# A helical minibinder against a Bacillota tyrosine recombinase domain

The starting design was a 91-residue, three-helix minibinder that laid its first helix across the target and supported it with the other two. The target was a Tyr recombinase domain-containing protein from Bacillota. All structures and outcomes here were computed, and none has been checked by experiment.

Target sequence: MDTTIKYFTQDELSRLFNAIKNSGDRHALRNLCIFRVAYRCGLRATEIGLLKLEYYNKTKGELYCKRLKSSWNNTIALDKQTVKILNQYIKEYGVKEESEVLFKSQEQNPISRKMLDYLMKRYCQMAKIKDENKWHFHCLKHSTAVHLAESDLDIKEVQFWLGHKSVNSTLCYFQFTTKQQKIMLEKLEKHSMLV

Starting design: SEEMRERVWGHEVDILAIAAQIRKLKAKVDAWRGEGAERRRLLRIVDFLEEAAEQLEREVQRSDILEADRRRHQRYIDDHKRKLRELRRRL

Here is the predicted structure of the unmutated complex.
């Protein structure tokens, strides 16, 4: 029995995102946004459903992430491709009210963990990701953690990005301004460890 | 339960991040040529990662999770600590 902690390689993530884009699914654009946002921001499946339009600052390309389970809420600077896709989604799906849930199911409820796990299995199969132990939505956040930690970011910057409270008492006065977050994004883009 | 799974996955995020940081640290220690300033910088990273591993251990030990998951996570943390002790010895 394979008990190793699973995450995606950059190649696997590229294939996964391409599989979503090329799936022909009715909601392919929504699903691509969800998967990219979850990966770039390190969000859990349940946290995706908490996102509202008002959390997204289109002008700055930033997303406020409400996090659960002993985590800091934080604002994450998004890469240009994720911003482009998110803006396209908001326009095409007519997401207009600031208090509106950003990602909805067909029944107009916040998209569920159960649906996200289903979609992950479907898209991993389509992307021909061989290790079926990776076919779980939570592997996106695992991949974020590994890829951020492999980057030029120091451990404090990784912990901030992921919203983790628990590692060091000095994190309580650890604040990142908008300028500092842009520097983090520049570090990540200079040495492209993220997809 | 869903709450238990989320706690397990949260620990796994930290386990993976620390492991990747140890790999980066090892590459830097492998490249180190004995410079005193660089030695001091590398030792500070060792100290920080040892503290991170110890904090994660406390979280895992007090967390409401299955004992099988706790034991599995503890093995990863023990491996982190072992690798950090080895890197410290080289500095």
């Amino acid at each position: 029995m394979d008990t190793t902690i699973k995450y995606f390689t950059q190649d696997e993530l590229s294939r996964l995102f391409n599989a979503i884009k090329n799936s022909g699914d009715r909601h392919a654009l929504r699903n691509l946004c969800i998967f990219r946002v979850a990966y770039r921001c390190g969000l859990r499946a349940t946290e995706i459903g908490l996102l509202k339009l008002e959390y997204y600052n289109k002008t700055k390309g930033e997303l406020y992430c409400k996090r659960l389970k002993s985590s800091w809420n934080n604002t994450i600077a998004l890469d240009k491709q994720t911003v482009k896709i998110l803006n396209q989604y908001i326009k095409e799906y007519g997401v207009k009210e600031e208090s509106e849930v950003l990602f909805k199911s067909q029944e107009q409820n916040p998209i569920s963990r159960k649906m996200l796990d289903y979609l992950m299995k479907r898209y991993c199969q389509m992307a021909k990701i061989k290790d079926e132990n990776k076919w779980h939505f939570h592997c996106l956040k695992h991949s974020t953690a590994v890829h951020l930690a492999e980057s030029d970011l120091d451990i404090k910057e990784v912990q901030f990005w992921l919203g983790h409270k628990s590692v060091n008492s000095t994190l309580c006065y650890f604040q990142f301004t908008t300028k500092q977050q842009k520097i983090m994004l520049e570090k990540l883009e200079k040495h492209s460890m993220l997809v | 339960s869903e709450e238990m799974r989320e706690r397990v996955w949260g620990h796994e995020v930290d386990i993976l991040a620390i492991a990747a940081q140890i790999r980066k640290l090892k590459a830097k220690v492998d490249a180190w040529r004995g410079e005193g300033a660089e030695r001091r910088r590398l030792l500070r990273i060792v100290d920080f990662l040892e503290e991170a591993a110890e904090q994660l251990e406390r979280e895992v030990q007090r967390s409401d999770i299955l004992e099988a998951d706790r034991r599995r996570h503890q093995r990863y943390i023990d491996d982190h600590k072992r690798k950090l002790r080895e890197l410290r010895r080289r500095l």

At the start of helix 1, the binder's Glu2, Glu3 and Glu6 met a basic patch formed by the target's Arg44, Lys69 and Arg113. Further along, the binder's Trp9, Val13 and Asp14 faced the target's His138, Lys141, His142 and His164. Beyond these, binder Leu16 rested on a largely nonpolar surface around target Ile5, Tyr7 and Val146. Helix 2 brought Phe48 against the target's Ile155 and Lys156, and helix 3 set Tyr76 on its N-terminal loop.

## Helix 1 and the basic, histidine-rich surface

The first mutant combined W9E and D14P, and computed binding stayed about the same. Like the tryptophan, Glu9 lay against the target's His138, and it added a salt bridge to Arg113, while the binder's Glu2 lost its own bridge to that arginine. Pro14 touched target His164 without the aspartate's hydrogen bond. Gains and losses may have cancelled, and the starting sequence remained the working design.

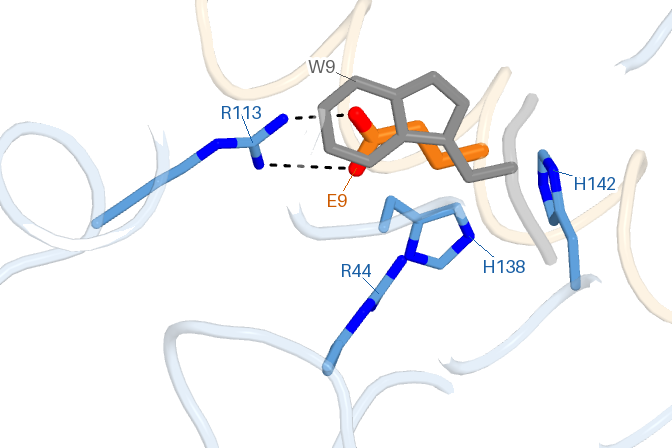
W9E, with the old side chain in gray, the new one in orange, and target Arg44, Arg113, His138 and His142 in blue. The close-ups each come from a single predicted structure, whose polar contacts are dashed; the text counts only contacts that most of the models share.

With E2Y and V13D together, computed binding went up sharply. Val13 had been a nonpolar group against the target's Lys141, His142 and His164. Asp13 formed a salt bridge with that lysine and hydrogen bonds to target His138 and His142, which seems a better use of such polar surroundings. Tyr2 gave up the salt bridge to the target's Arg113 but lay against both it and Thr46. The gain could not be assigned to either change alone, and both entered the working design.

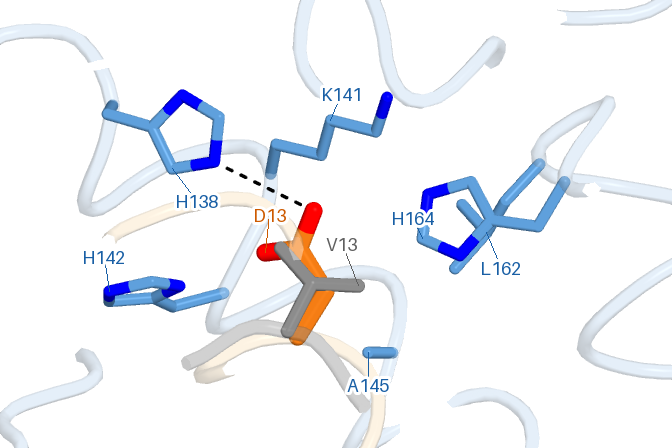
V13D among the target's His138, Lys141, His142 and His164.

D13M was strongly disfavored by the calculation. Methionine made contact with the target's Lys141, His142, Ala145 and His164, but could offer neither the salt bridge nor the hydrogen bonds of aspartate. This suggests that the site rewards a charged, hydrogen-bonding partner more than simple filling.

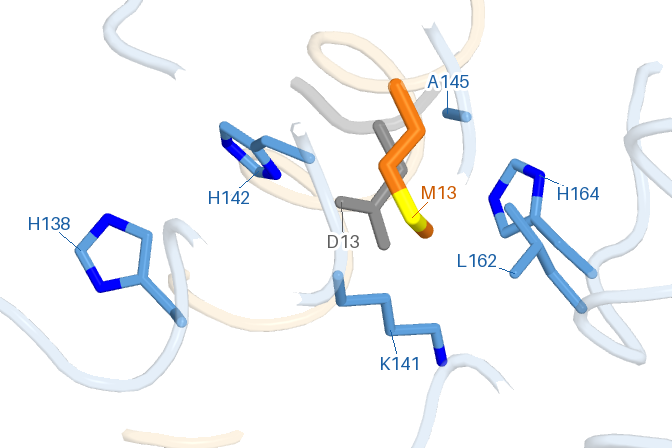
D13M with target His138, Lys141, His142, Ala145 and His164.

One residue along, D14M had a large negative predicted effect. Asp14 had leaned on the target's His164 and hydrogen-bonded to it, whereas the mutant could not be placed on the target with confidence. Losing that bond may have mattered in this background, but there were no reliable new contacts to examine.

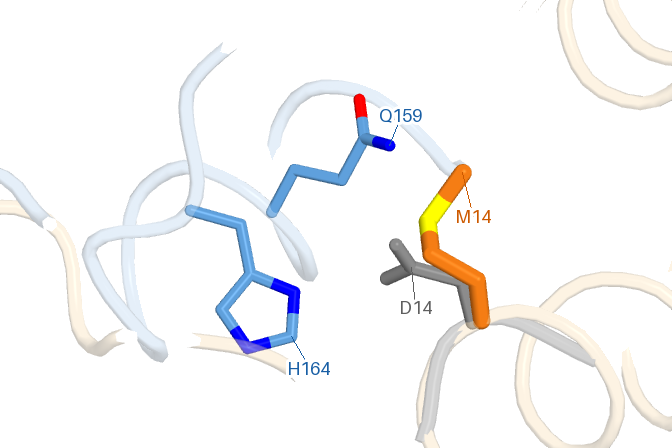
D14M near target Gln159 and His164, with the mutant laid onto the earlier design's pose.

Pairing A17F with K24L made the design far less likely to bind, by the model, and no dependable arrangement emerged. Ala17 had only grazed the target's Ala145, Ala149, Ile155 and Val158, while Lys24 had reached the backbone of target Ala149 and rested on Glu150. A phenyl ring might not fit beneath the helix, although this mutant alone could not separate the two changes.

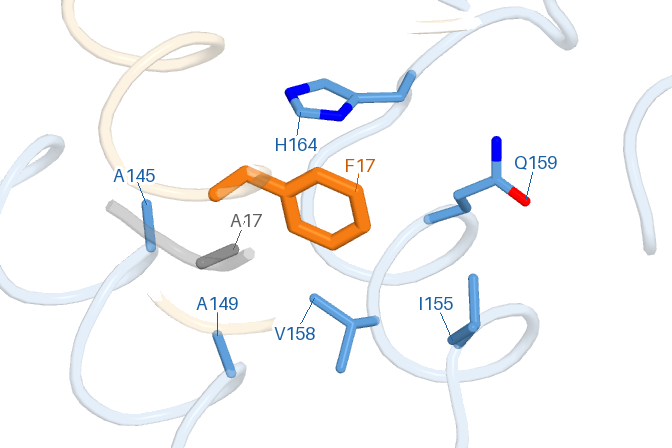
A17F beside the target's Ala145, Ala149, Ile155 and Val158.

E6A was expected to hurt badly. In the working design, Glu6 hydrogen-bonded to the target's Thr46 and formed a salt bridge with Lys69. Alanine can do neither, and the binder's position became uncertain, so the glutamate probably helped to tether the start of helix 1.

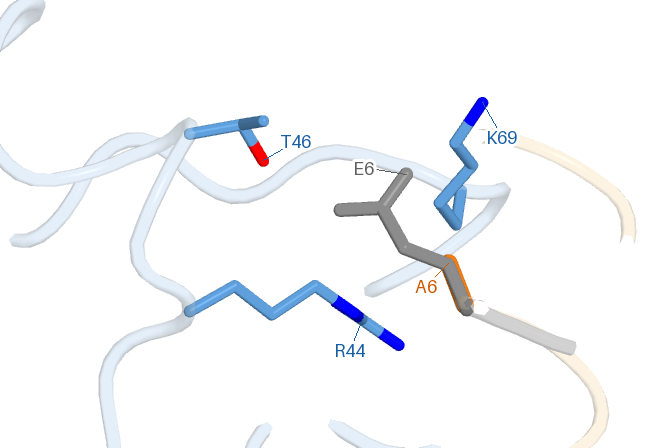
E6A superimposed on the earlier design's pose, with target Arg44, Thr46 and Lys69.

Computed binding fell steeply with W9R and D14M. Trp9 had lain against the target's His136, His138 and His142, and Asp14 against His164. The binder now sat differently, with Met14 on target Leu171 and Arg9 close to the like charge of target Lys179. An arginine may be unwelcome on the original basic surface, but D14M had already done poorly alone, so the share due to W9R was unclear.

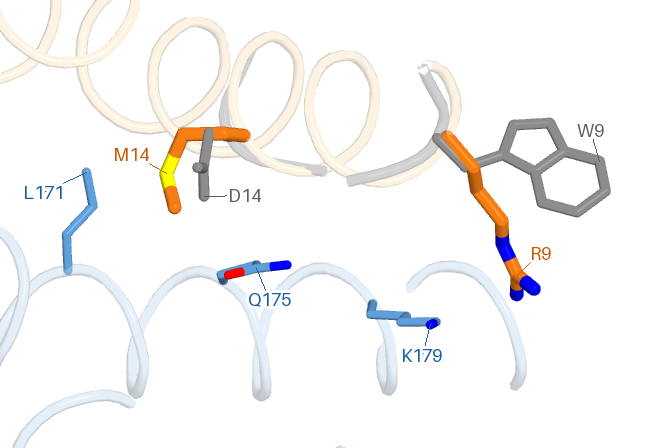
D14M and W9R near target Leu171, Gln175 and Lys179, with the old binder laid onto the new pose.

The calculation also heavily disfavored D14I with L16I, and it settled on no trustworthy placement. Isoleucine at 14 could not keep the side-chain hydrogen bond to target His164. Leu16 had fitted among the target's Ile5, Tyr7, His142 and Val146, where branching closer to the backbone may fit less well. Isoleucine is also a poorer helix former than leucine, but either change could have been responsible.

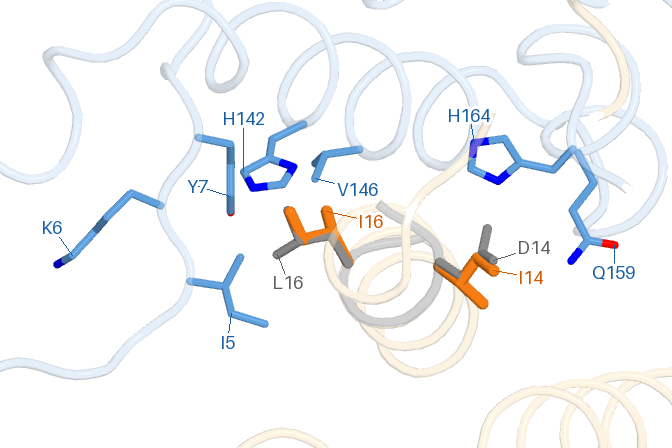
L16I and D14I overlaid on the earlier design's pose, with target Ile5, Tyr7, His142, Val146 and His164.

## The far end of helix 1 and the flanking helices

K24L on its own left computed binding essentially unchanged and was not kept. Leucine lost the hydrogen bond to the backbone of target Ala149 but still rested on Glu150, so that bond appeared dispensable. By inference, A17F was the likelier source of trouble in the earlier pair.

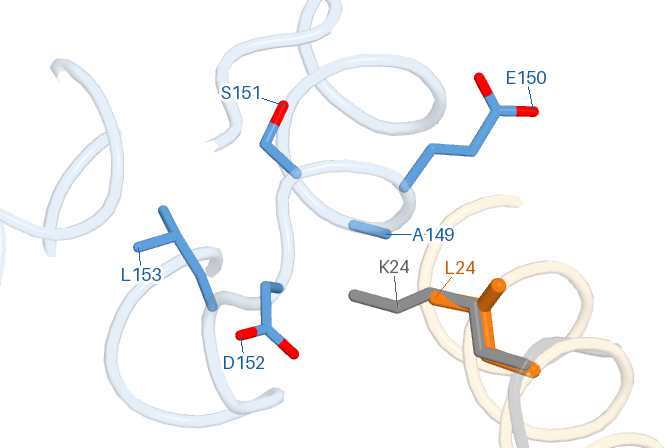
K24L alongside the target stretch from Ala149 to Leu153.

On helix 3, the predicted effect of Y76D was strongly negative. Tyr76 had covered the target's Ile5 and hydrogen-bonded to the backbone of Thr3 and Ile5. The shorter aspartate reached only Thr3, and the binder's Arg72 lost its contact with that threonine. The tyrosine probably suits this loop because it combines reach, a nonpolar face and a polar tip.

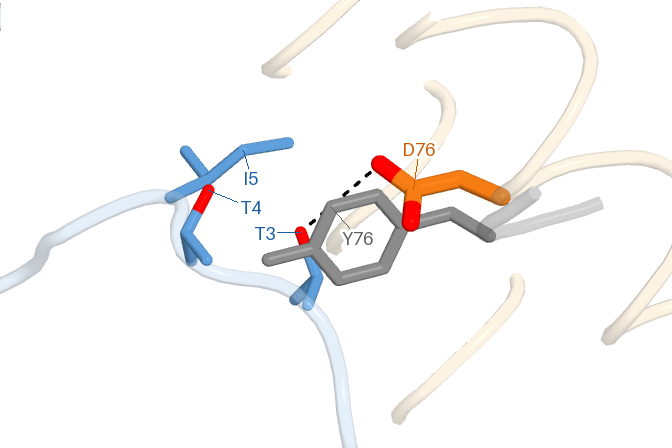
Y76D next to the target's Thr3, Thr4 and Ile5.

On helix 2, F48Q was strongly favored by the calculation and joined the working design. Phe48 had by then no consistent contact with the target, and Gln48 only brushed the target's Asp154, Ile155 and Lys156. The contacts do not explain so large a gain, though a polar side chain may be more comfortable than a phenyl ring at this edge.

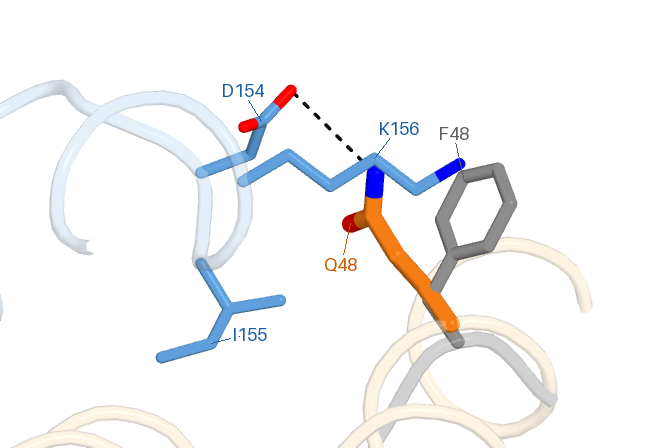
F48Q near target Asp154, Ile155 and Lys156.

## Helix 1 opposite the target's Val146 to His164

D14M was tried again, now alongside Gln48, and its predicted effect was neutral. Methionine exchanged the hydrogen bond to target His164 for packing against Ile155, Gln159 and that same histidine. The aspartate was therefore not essential, and the cost of replacing it depended on the rest of the binder. Perhaps the Gln48 design was seated securely enough to tolerate the exchange. The working design kept Asp14.

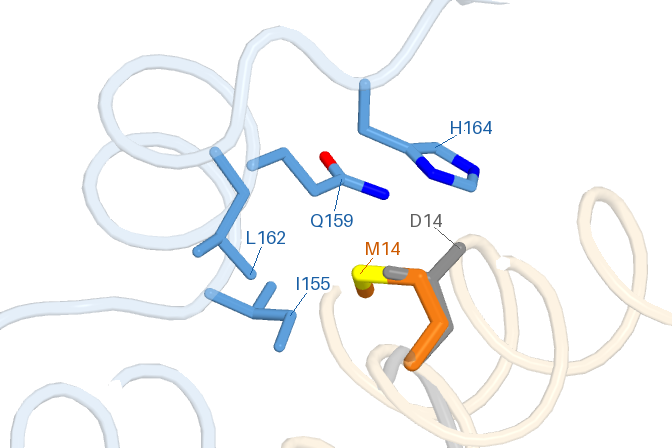
D14M with the target's Ile155, Gln159, Leu162 and His164.

R23K made the design neither more nor less likely to bind, by the model, and was set aside. Arg23 had only skimmed the target's Tyr7, Val146 and Glu150, and lysine found no lasting partner. With the charge preserved, there was apparently little to lose.

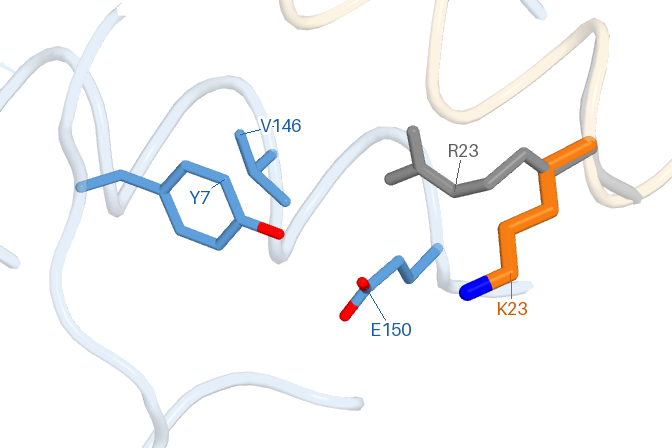
R23K near target Tyr7, Val146 and Glu150.

With Q21L, computed binding went down. Leucine preserved the packing against the target's Ala149 and Ile155 but dropped the glutamine's hydrogen bonds to the backbone of Ala149 and Leu153. The binder's Lys24 also came away from target Glu150. The backbone here seems to want a polar partner, despite its nonpolar side chains.

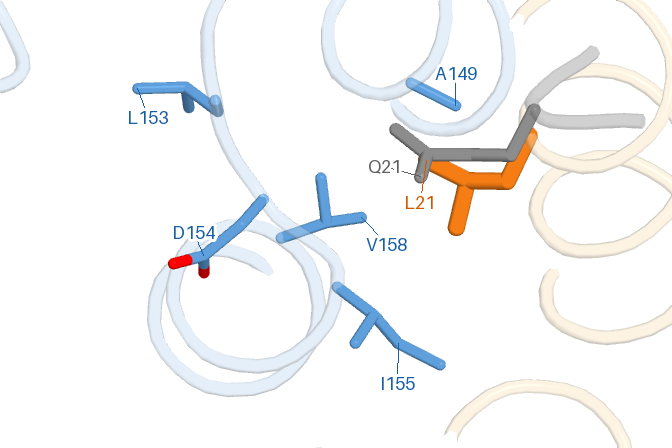
Q21L among the target's Ala149, Leu153, Ile155 and Val158.

## The first half of helix 1 and the helix 2 edge

Y2E combined with L16W was expected to hurt a great deal. Glu2 recovered its salt bridge to target Arg113 but lacked the tyrosine's contact with Thr46. Trp16 touched the target's Val146 and hydrogen-bonded to the Ile5 backbone, yet lost the leucine's packing against Ile5, Tyr7 and His142. The binder's Ile15 and Tyr76 also stopped packing against target Ile5, as though the indole were too bulky, although the reversion at position 2 may have contributed.

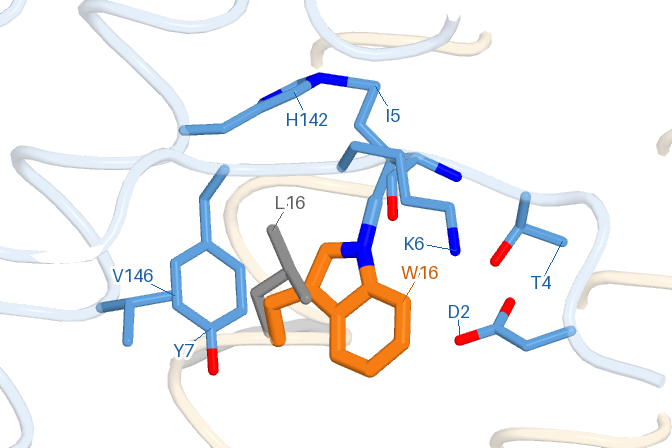
L16W with target Ile5, Tyr7, His142 and Val146.

W9Q with E51Y was disfavored by the calculation. Gln9 stayed against the target's His138 and gained a hydrogen bond to it, but no longer reached His136. On helix 2, where Glu51 had lacked a regular partner, Tyr51 hydrogen-bonded to target Asn168, while the binder's Gln55 lost contact with target Ser166. The new bonds may not have repaid the lost packing, but neither change was tested alone.

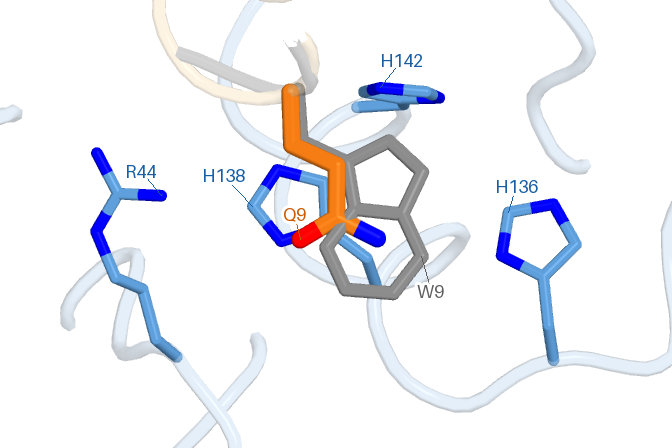
W9Q beside the target's Arg44, His136, His138 and His142.

## What this target wants from a binder

The best design of the series carried E2Y, V13D and F48Q. Its computed binding was far above that of the start, and its interface was predicted with confidence.

Final design: SYEMRERVWGHEDDILAIAAQIRKLKAKVDAWRGEGAERRRLLRIVDQLEEAAEQLEREVQRSDILEADRRRHQRYIDDHKRKLRELRRRL

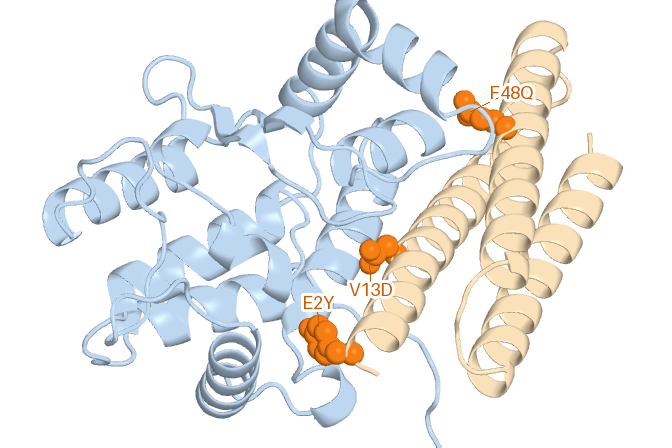
The whole final complex, with the target in pale blue, the binder in pale orange, and side chains that differ from the start as orange spheres.

The predictions favored a first helix whose chemistry follows the surface beneath it. On the basic, histidine-rich side, that meant binder Glu6 reaching target Thr46 and binder Asp13 pairing with target Lys141 and His138. The binder's Tyr2 and Trp9 added aromatic packing, though neither was tested in isolation. Further along, the favored arrangement had binder Leu16 and Tyr76 around target Ile5, probably a small residue at binder position 17, and binder Gln21 hydrogen-bonding to the target backbone. At the edge of helix 2, glutamine was much preferred to phenylalanine at 48.

Binder positions 23 and 24 tolerated the single changes tried, while 14 accepted methionine only once Gln48 was present. The predictions argued against nonpolar replacements at 6, 13 and 21, against a short acidic side chain at 76 and, less certainly because the changes came in pairs, against added bulk at 17 or a different shape at 16.